# Side-chain replacements at a nanobody interface with HybF

A site that sets a helix beside a β-strand edge poses a mixed chemical problem: a binder must satisfy backbone hydrogen bonds, cover nonpolar side chains and accommodate polar ones close by. Here that site belongs to the hydrogenase maturation factor HybF from Escherichia coli O6:H1, and the binder is a nanobody (VHH). All structures and binding outcomes are computational estimates, and none has been measured.

Target sequence: MHELSLCQSAVEIIQRQAEQHDVKRVTAVWLEIGALSCVEESAVRFSFEIVCHGTVAQGCDLHIVYKPAQAWCWDCSQVVEIHQHDAQCPICHGERLRVDTGDSLIVKSIEVE

Starting nanobody: EVQLVESGGGVVQPGGSLRLSCAASGFPISTGNSYWYRQAAGIERELIASITSKGFLLYVKSVKGRFTISRDNSENTMYLQMNSLRAEDTGLYYCAKVLDSDEENPIPLSLAEIYWGQGTLVTVSS

Backbone model:
Amino acid sequence: MHELSLCQSAVEIIQRQAEQHDVKRVTAVWLEIGALSCVEESAVRFSFEIVCHGTVAQGCDLHIVYKPAQAWCWDCSQVVEIHQHDAQCPICHGERLRVDTGDSLIVKSIEVE
Amino acid sequence: EVQLVESGGGVVQPGGSLRLSCAASGFPISTGNSYWYRQAAGIERELIASITSKGFLLYVKSVKGRFTISRDNSENTMYLQMNSLRAEDTGLYYCAKVLDSDEENPIPLSLAEIYWGQGTLVTVSS
């Protein structure tokens, strides 16, 4: 499952940071997900819980934050932010956009004891 | 020479706010990991927040949601915004740096060379 693989990578980062900072328990995690990602929130929550078993983050509160996608507007010749597929440029309302459609899931912050 | 200078401490009432600054010299603030610690009377110095070179944030539970660590690379300064202050937040606040540890080259804090500032006093009292 794609979400499982992304969550495995996220938890590896959390474990490395916990070890680096001599942290024994992670009580909450904020994940940042791209707004146009094909990543499904319920699948992320399910996969994250599974991957956290046996780690310092087991049983933590999971918070998901969405980040706007970036797109190149050919009409304005600049980078713009968009929040949905098939969006118009927020500046000129043109439809000629090259959207970065890559999946992203990033650990933004953690809360520790 | 590596140097960290804290400022912004003072006396504030419960529920109030303060913003601490940690001005760095001798290296870019974005290099390595940056930390805020605090020390109350009779207690060991404790980690309260950190930010890595790539912006990974860590907070202890007692300050999460009230305190925000940030940095301004153009001013070579790290900040701690403290809101909703409580009497138990009273103490000496230190910024600290570990220059040779980041996400790609992690060094456990127990083994790291830590550079400390001199501290800035925060007193929360009515």

Numbering is sequential along each chain and follows no antibody scheme. Each mutant is made from, and compared with, the current lead, initially the starting nanobody.

## CDR2 and the strand edge

F56Y adds a hydroxyl to binder Phe56, a CDR2 residue that rests against target Ile13, Gln17, Val107 and Ile110. The replacement is predicted to impair binding severely. No reliable binding mode emerges, perhaps because this largely nonpolar patch between helix and strand cannot accommodate a longer side chain with a polar tip.

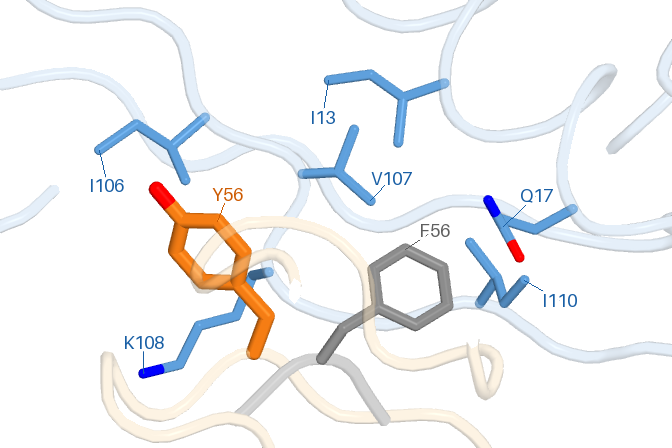
F56Y near target Ile13, Gln17, Val107 and Ile110, with the old side chain in gray, the new one in orange and target residues in blue. The close-ups each come from a single predicted structure, whose polar contacts are dashed; only those that persist from model to model count as bonds in the text.

N33L/S50Y/L58E/S110R alters all three binder loops. In CDR2, Ser50 hydrogen-bonds to target His21, and Leu58 lies against target His21, Ile110 and Val112. Asn33 of CDR1 grazes target Gln20 and His21, as Ser110 of CDR3 does target Asp22. Predicted affinity decreases sharply, and the nanobody cannot be placed with confidence. A charge at position 58 or crowding at position 50 could be responsible, but neither is tested alone.

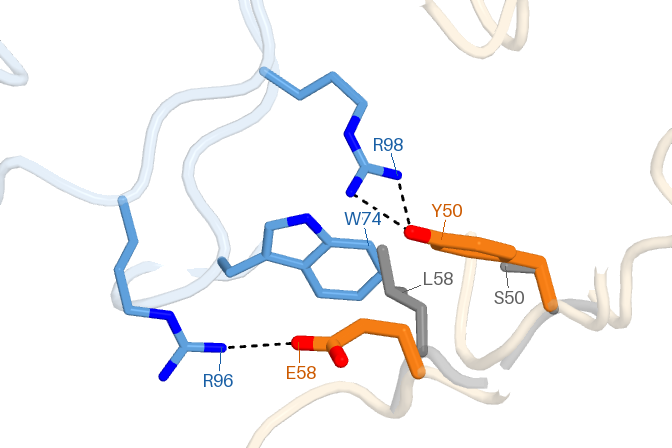
L58E and S50Y with target Trp74, Arg96 and Arg98, the previous binder overlaid on the mutant's pose.

Y59W enlarges binder Tyr59, whose backbone pairs with that of target Ile110 and Val112. This is predicted to be highly damaging. The resulting pose is too uncertain to interpret, though the bulkier indole may disturb the alignment of the paired strands.

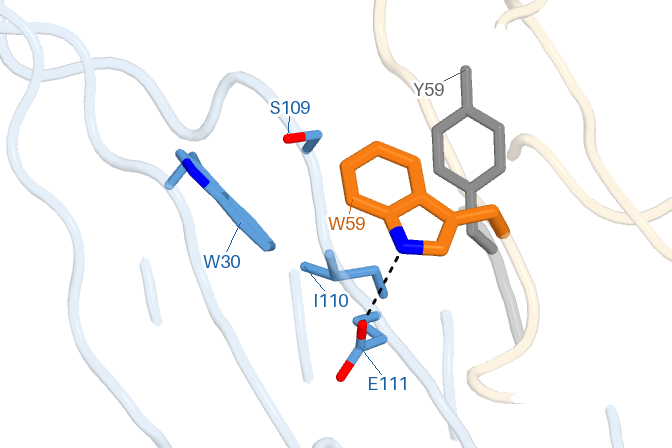
Y59W beside target Trp30, Ser109, Ile110 and Glu111.

## The loops along the helix

E103N removes the charge of binder Glu103, a CDR3 residue in glancing contact with target Arg16 and Gln17. A large decrease in predicted affinity follows, with no well-defined complex. Lost attraction to Arg16 is conceivable, but so slight a contact does not explain the size of the effect.

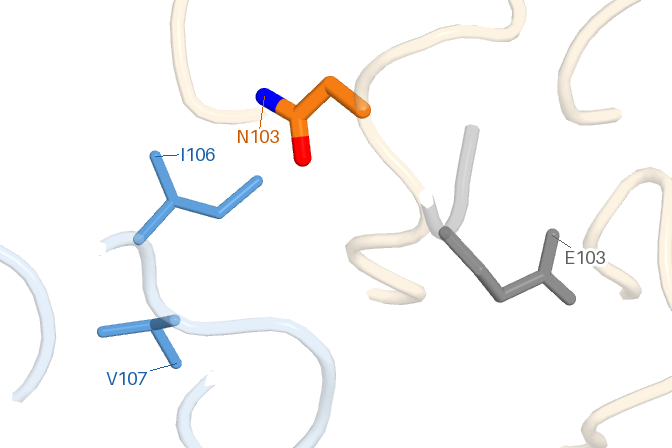
E103N with target Ile106 and Val107, the previous binder superposed on the mutant's pose.

Y35S/L58M/P106T/P108L replaces binder Tyr35, which leans on target His21 from CDR1, and Leu58, which covers target His21, Ile110 and Val112. In CDR3, Pro106 lies against target Arg16 and Gln20, while Pro108 skims target Glu19 and Gln20. The mutant is predicted to impair binding greatly. Met58 keeps the leucine's partners and binder Asn33 gains hydrogen bonds to the helix, but Ser35 hardly reaches His21 and both CDR3 positions disengage. Removing the prolines may loosen the loop, although their share of the loss is unknown.

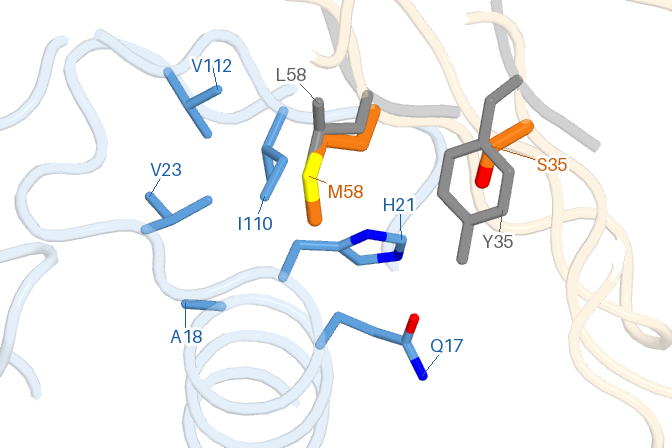
L58M and Y35S among target Gln17, His21, Ile110 and Val112.

## CDR2 between helix and strand

F56N/S110E puts polar groups in place of binder Phe56, on the patch around target Ile13 and Val107, and Ser110, which brushes target Asp22. Predicted affinity decreases. Asn56 still touches Ile13 and hydrogen-bonds to the Val107 backbone, while Glu110 has no lasting partner. The new bond probably does not repay the lost nonpolar packing, though the added charge may also contribute.

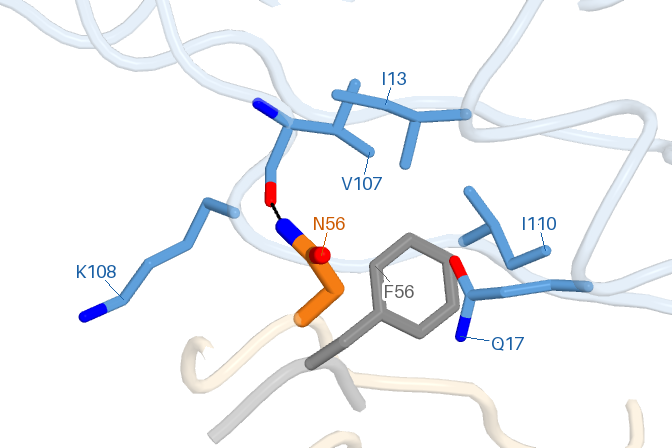
F56N with target Ile13, Gln17, Val107 and Ile110.

L57E/D100Y changes binder Leu57, which pairs through its backbone with target Lys108 and Ile110 and touches Ser109, together with CDR3 Asp100, which has no persistent target contact. The pair is predicted to improve binding and becomes the current lead. Glu57 keeps the same contacts, and Tyr100 also stays off the target. Elsewhere, binder Tyr35 hydrogen-bonds to target Gln20, Glu103 meets target Gln17, and Glu104 makes a backbone hydrogen bond to target Arg16. A carboxylate may suit the neighbourhood of Lys108, or Tyr100 may reposition CDR3, but no salt bridge appears and neither replacement can be credited alone.

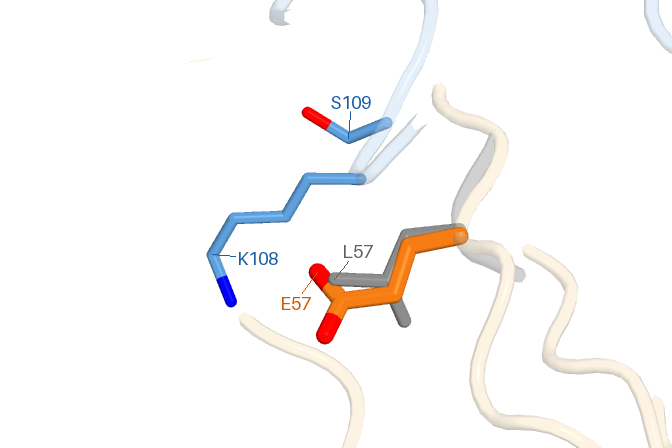
L57E alongside target Lys108 and Ser109.

T52N/F56E/Y59T/L109T affects binder Thr52, which grazes target Gln17, Phe56 on the nonpolar patch, the strand-pairing Tyr59, and Leu109, which rests on target Gln20. The combination is predicted to be severely damaging. No dependable pose is found, and the cost of burying a carboxylate at position 56 is one plausible cause.

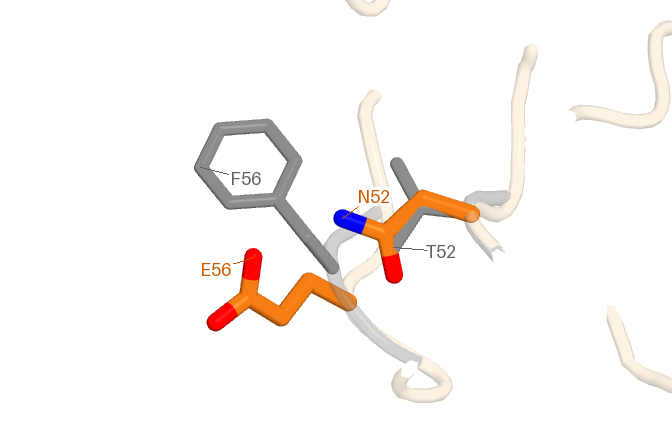
F56E and T52N, with the previous binder overlaid on the mutant's pose.

Y35H/F56I/E103T/P106E again replaces binder Phe56, along with residues facing the helix: Tyr35 at target Gln20 and His21, Glu103 at target Ile13 and Gln17, and Pro106 at target Arg16 and Gln20. Predicted affinity decreases steeply. His35 hydrogen-bonds to His21 and Glu106 forms a salt bridge with Arg16, but Ile56 reaches only target Val107, Thr103 disengages, and CDR3 loses backbone hydrogen bonds to the helix. These losses apparently outweigh the new polar pairs.

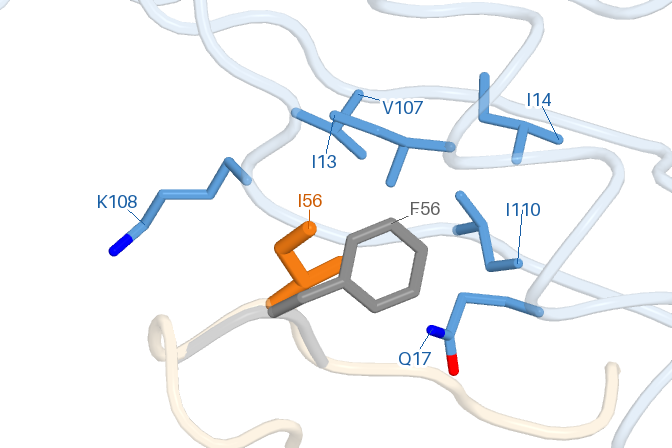
F56I with target Ile13, Gln17, Val107 and Ile110.

## Packing around target Gln17, Gln20 and His21

P106D/L109S makes CDR3 more polar where Pro106 meets target Arg16 and Gln20 and Leu109 meets Gln20. It is predicted to be tolerated, with little net change, and is not carried forward. Ser109 loses contact, but Asp106 makes a backbone hydrogen bond to Gln20, and binder Asn105 engages target Arg16 and Gln17. The loop seems to trade one set of contacts for a comparable one.

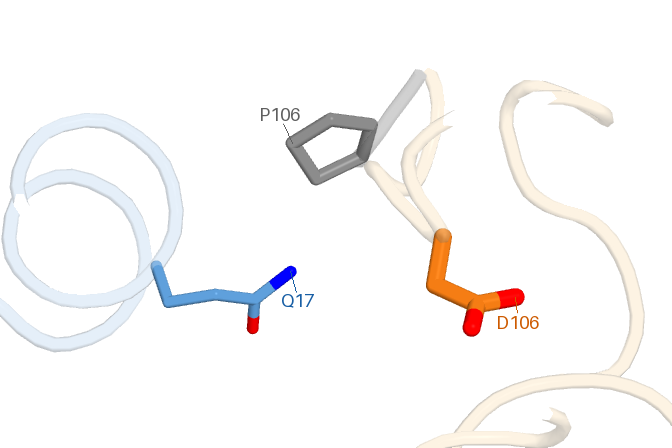
P106D near target Gln17, the previous binder superposed on the mutant's pose.

F56L substitutes a smaller aliphatic side chain for the binder ring that contacts target Ile13, Gln17, Val107 and Ile110. Predicted affinity increases slightly, making this mutant the current lead. Leu56 retains only Gln17 and Val107, and binder Glu103 and Glu104 lose helix contacts, so the contacts do not explain the gain. Leucine may simply fit more easily while staying nonpolar. The earlier isoleucine branches differently and comes with other replacements, so it offers no direct comparison.

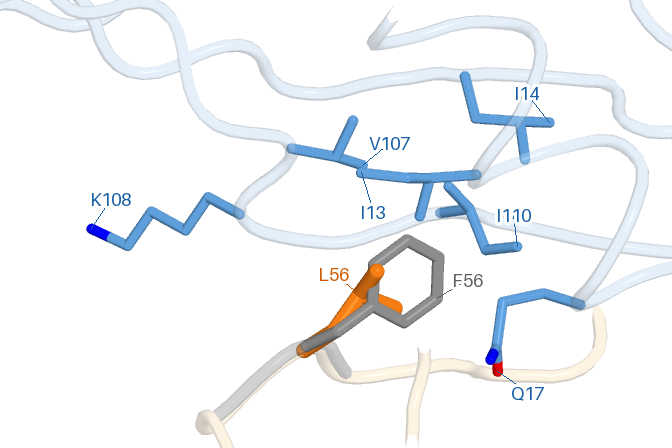
F56L with target Ile13, Gln17, Val107 and Ile110.

Y35N/L58D/P106L/L109S replaces binder Tyr35, Leu58 and Leu109, all now touching target His21, and Pro106 beside target Arg16 and Gln20. It is predicted to impair binding heavily, and the nanobody's placement becomes uncertain. As with L58E, an acid facing target Ile110 and Val112 is a reasonable suspect, but its effect is not isolated.

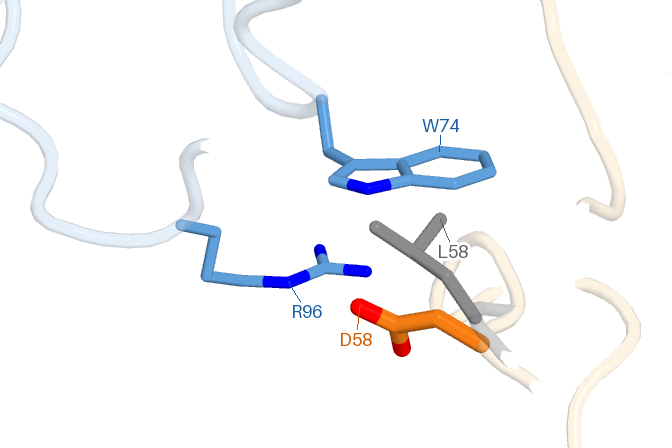
L58D with target Trp74 and Arg96, the previous binder overlaid on the mutant's pose.

## The polar rim of the helix

I107T introduces a hydroxyl at binder Ile107, a CDR3 residue with a backbone hydrogen bond to target Gln20. Predicted affinity is essentially unchanged, and the current lead stands. Thr107 preserves the bond while nearby contacts shift, consistent with an interaction that depends little on the side chain.

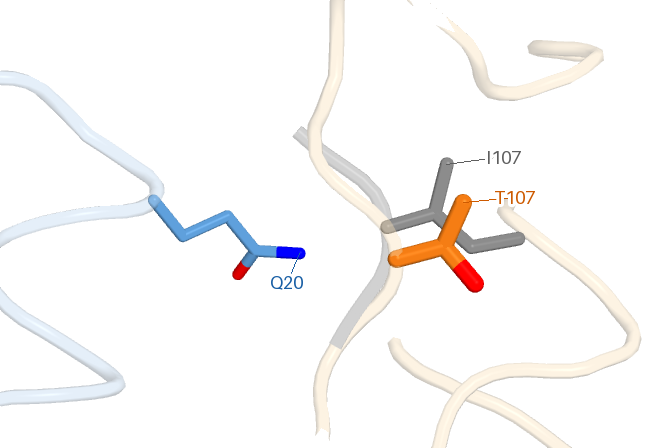
I107T next to target Gln20.

P106Y places an aromatic side chain where binder Pro106 rests on target Arg16 and Gln20. The replacement is predicted to be tolerated without benefit and is not kept. Tyr106 retains both partners and hydrogen-bonds to target Glu19, but binder Ile107 loses its bond to Gln20, which may cancel the gain.

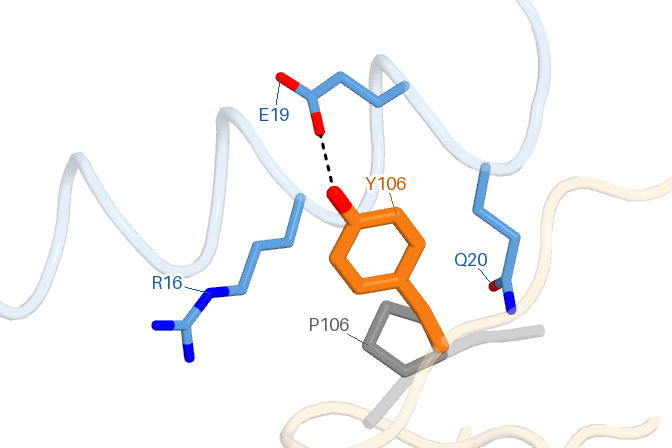
P106Y with target Arg16, Glu19 and Gln20.

T31V/Y35T/T52S/L111D shrinks binder Tyr35, which both touches and hydrogen-bonds to target His21, and Thr52, which skims target Gln17. Binder Thr31 and Leu111 have no stable target contact. The mutant is predicted to be slightly advantageous and becomes the current lead. Thr35 scarcely reaches His21, which now hydrogen-bonds to binder Ser50. Ser52 remains marginal, Val31 and Asp111 stay off the target, and CDR3 loses some contact with target Gln20. Ser50 may compensate for the missing tyrosine, but the source of the small gain is unresolved.

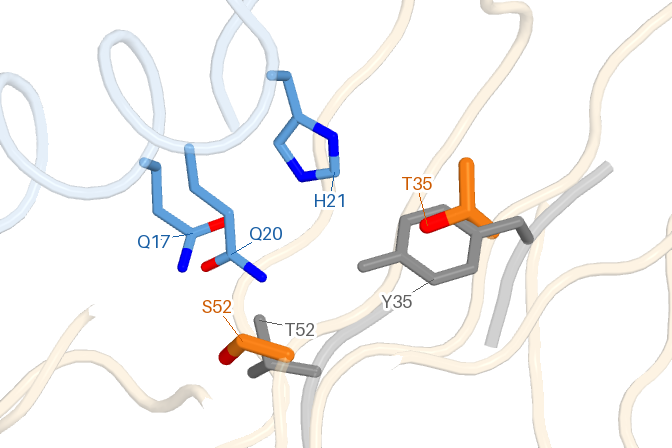
Y35T and T52S near target Gln17, Gln20 and His21.

## The whole interface

The best design overall carries T31V/Y35T/T52S/F56L/L57E/D100Y/L111D, and its predicted affinity is far higher than that of the starting nanobody.

Final sequence: EVQLVESGGGVVQPGGSLRLSCAASGFPISVGNSTWYRQAAGIERELIASISSKGLELYVKSVKGRFTISRDNSENTMYLQMNSLRAEDTGLYYCAKVLYSDEENPIPLSDAEIYWGQGTLVTVSS

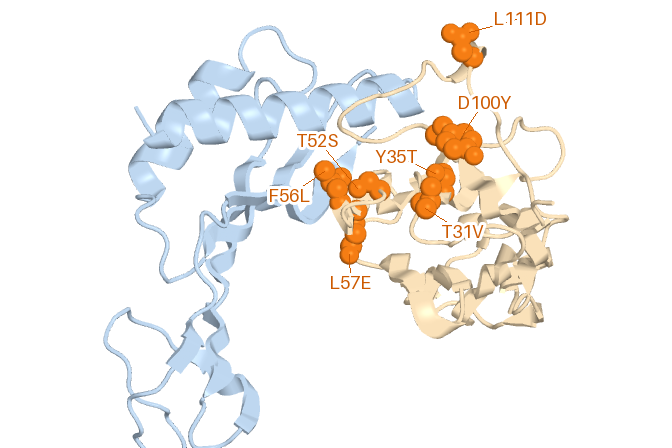
The final complex, with HybF in pale blue, the nanobody in pale orange and side chains that differ from the start as orange spheres.

In this confidently modelled complex, binder Glu57, Tyr59 and Lys61 pair through their backbones with the target strand at Lys108, Ile110 and Val112. Binder Leu56 covers target Gln17 and Val107, Leu58 covers target His21, Ile110 and Val112, and framework Lys64 lies against target Trp30 and Glu111. Along the helix, binder Leu47 and Ser50 meet His21, binder Asn33 and Ser101 hydrogen-bond to Gln20, and binder Pro106 rests on Arg16.

The predictions favor a binder that preserves this strand pairing and flanks it with nonpolar side chains of suitable shape: leucine slightly ahead of phenylalanine at 56, leucine at 58, and tyrosine over tryptophan at 59. They favor Glu57 and Tyr100 as a pair, and glutamate over asparagine at 103. Position 35 need not be aromatic, since threonine is accepted alongside other replacements, and CDR3 tolerates tyrosine at 106, threonine at 107, or Asp106 with Ser109. They disfavor tyrosine at 56 and, on the weaker evidence of combined replacements, asparagine, glutamate or isoleucine there and acids at 58. Added hydrogen bonds or a salt bridge do not improve predicted binding in the mutants that also give up packing at position 56.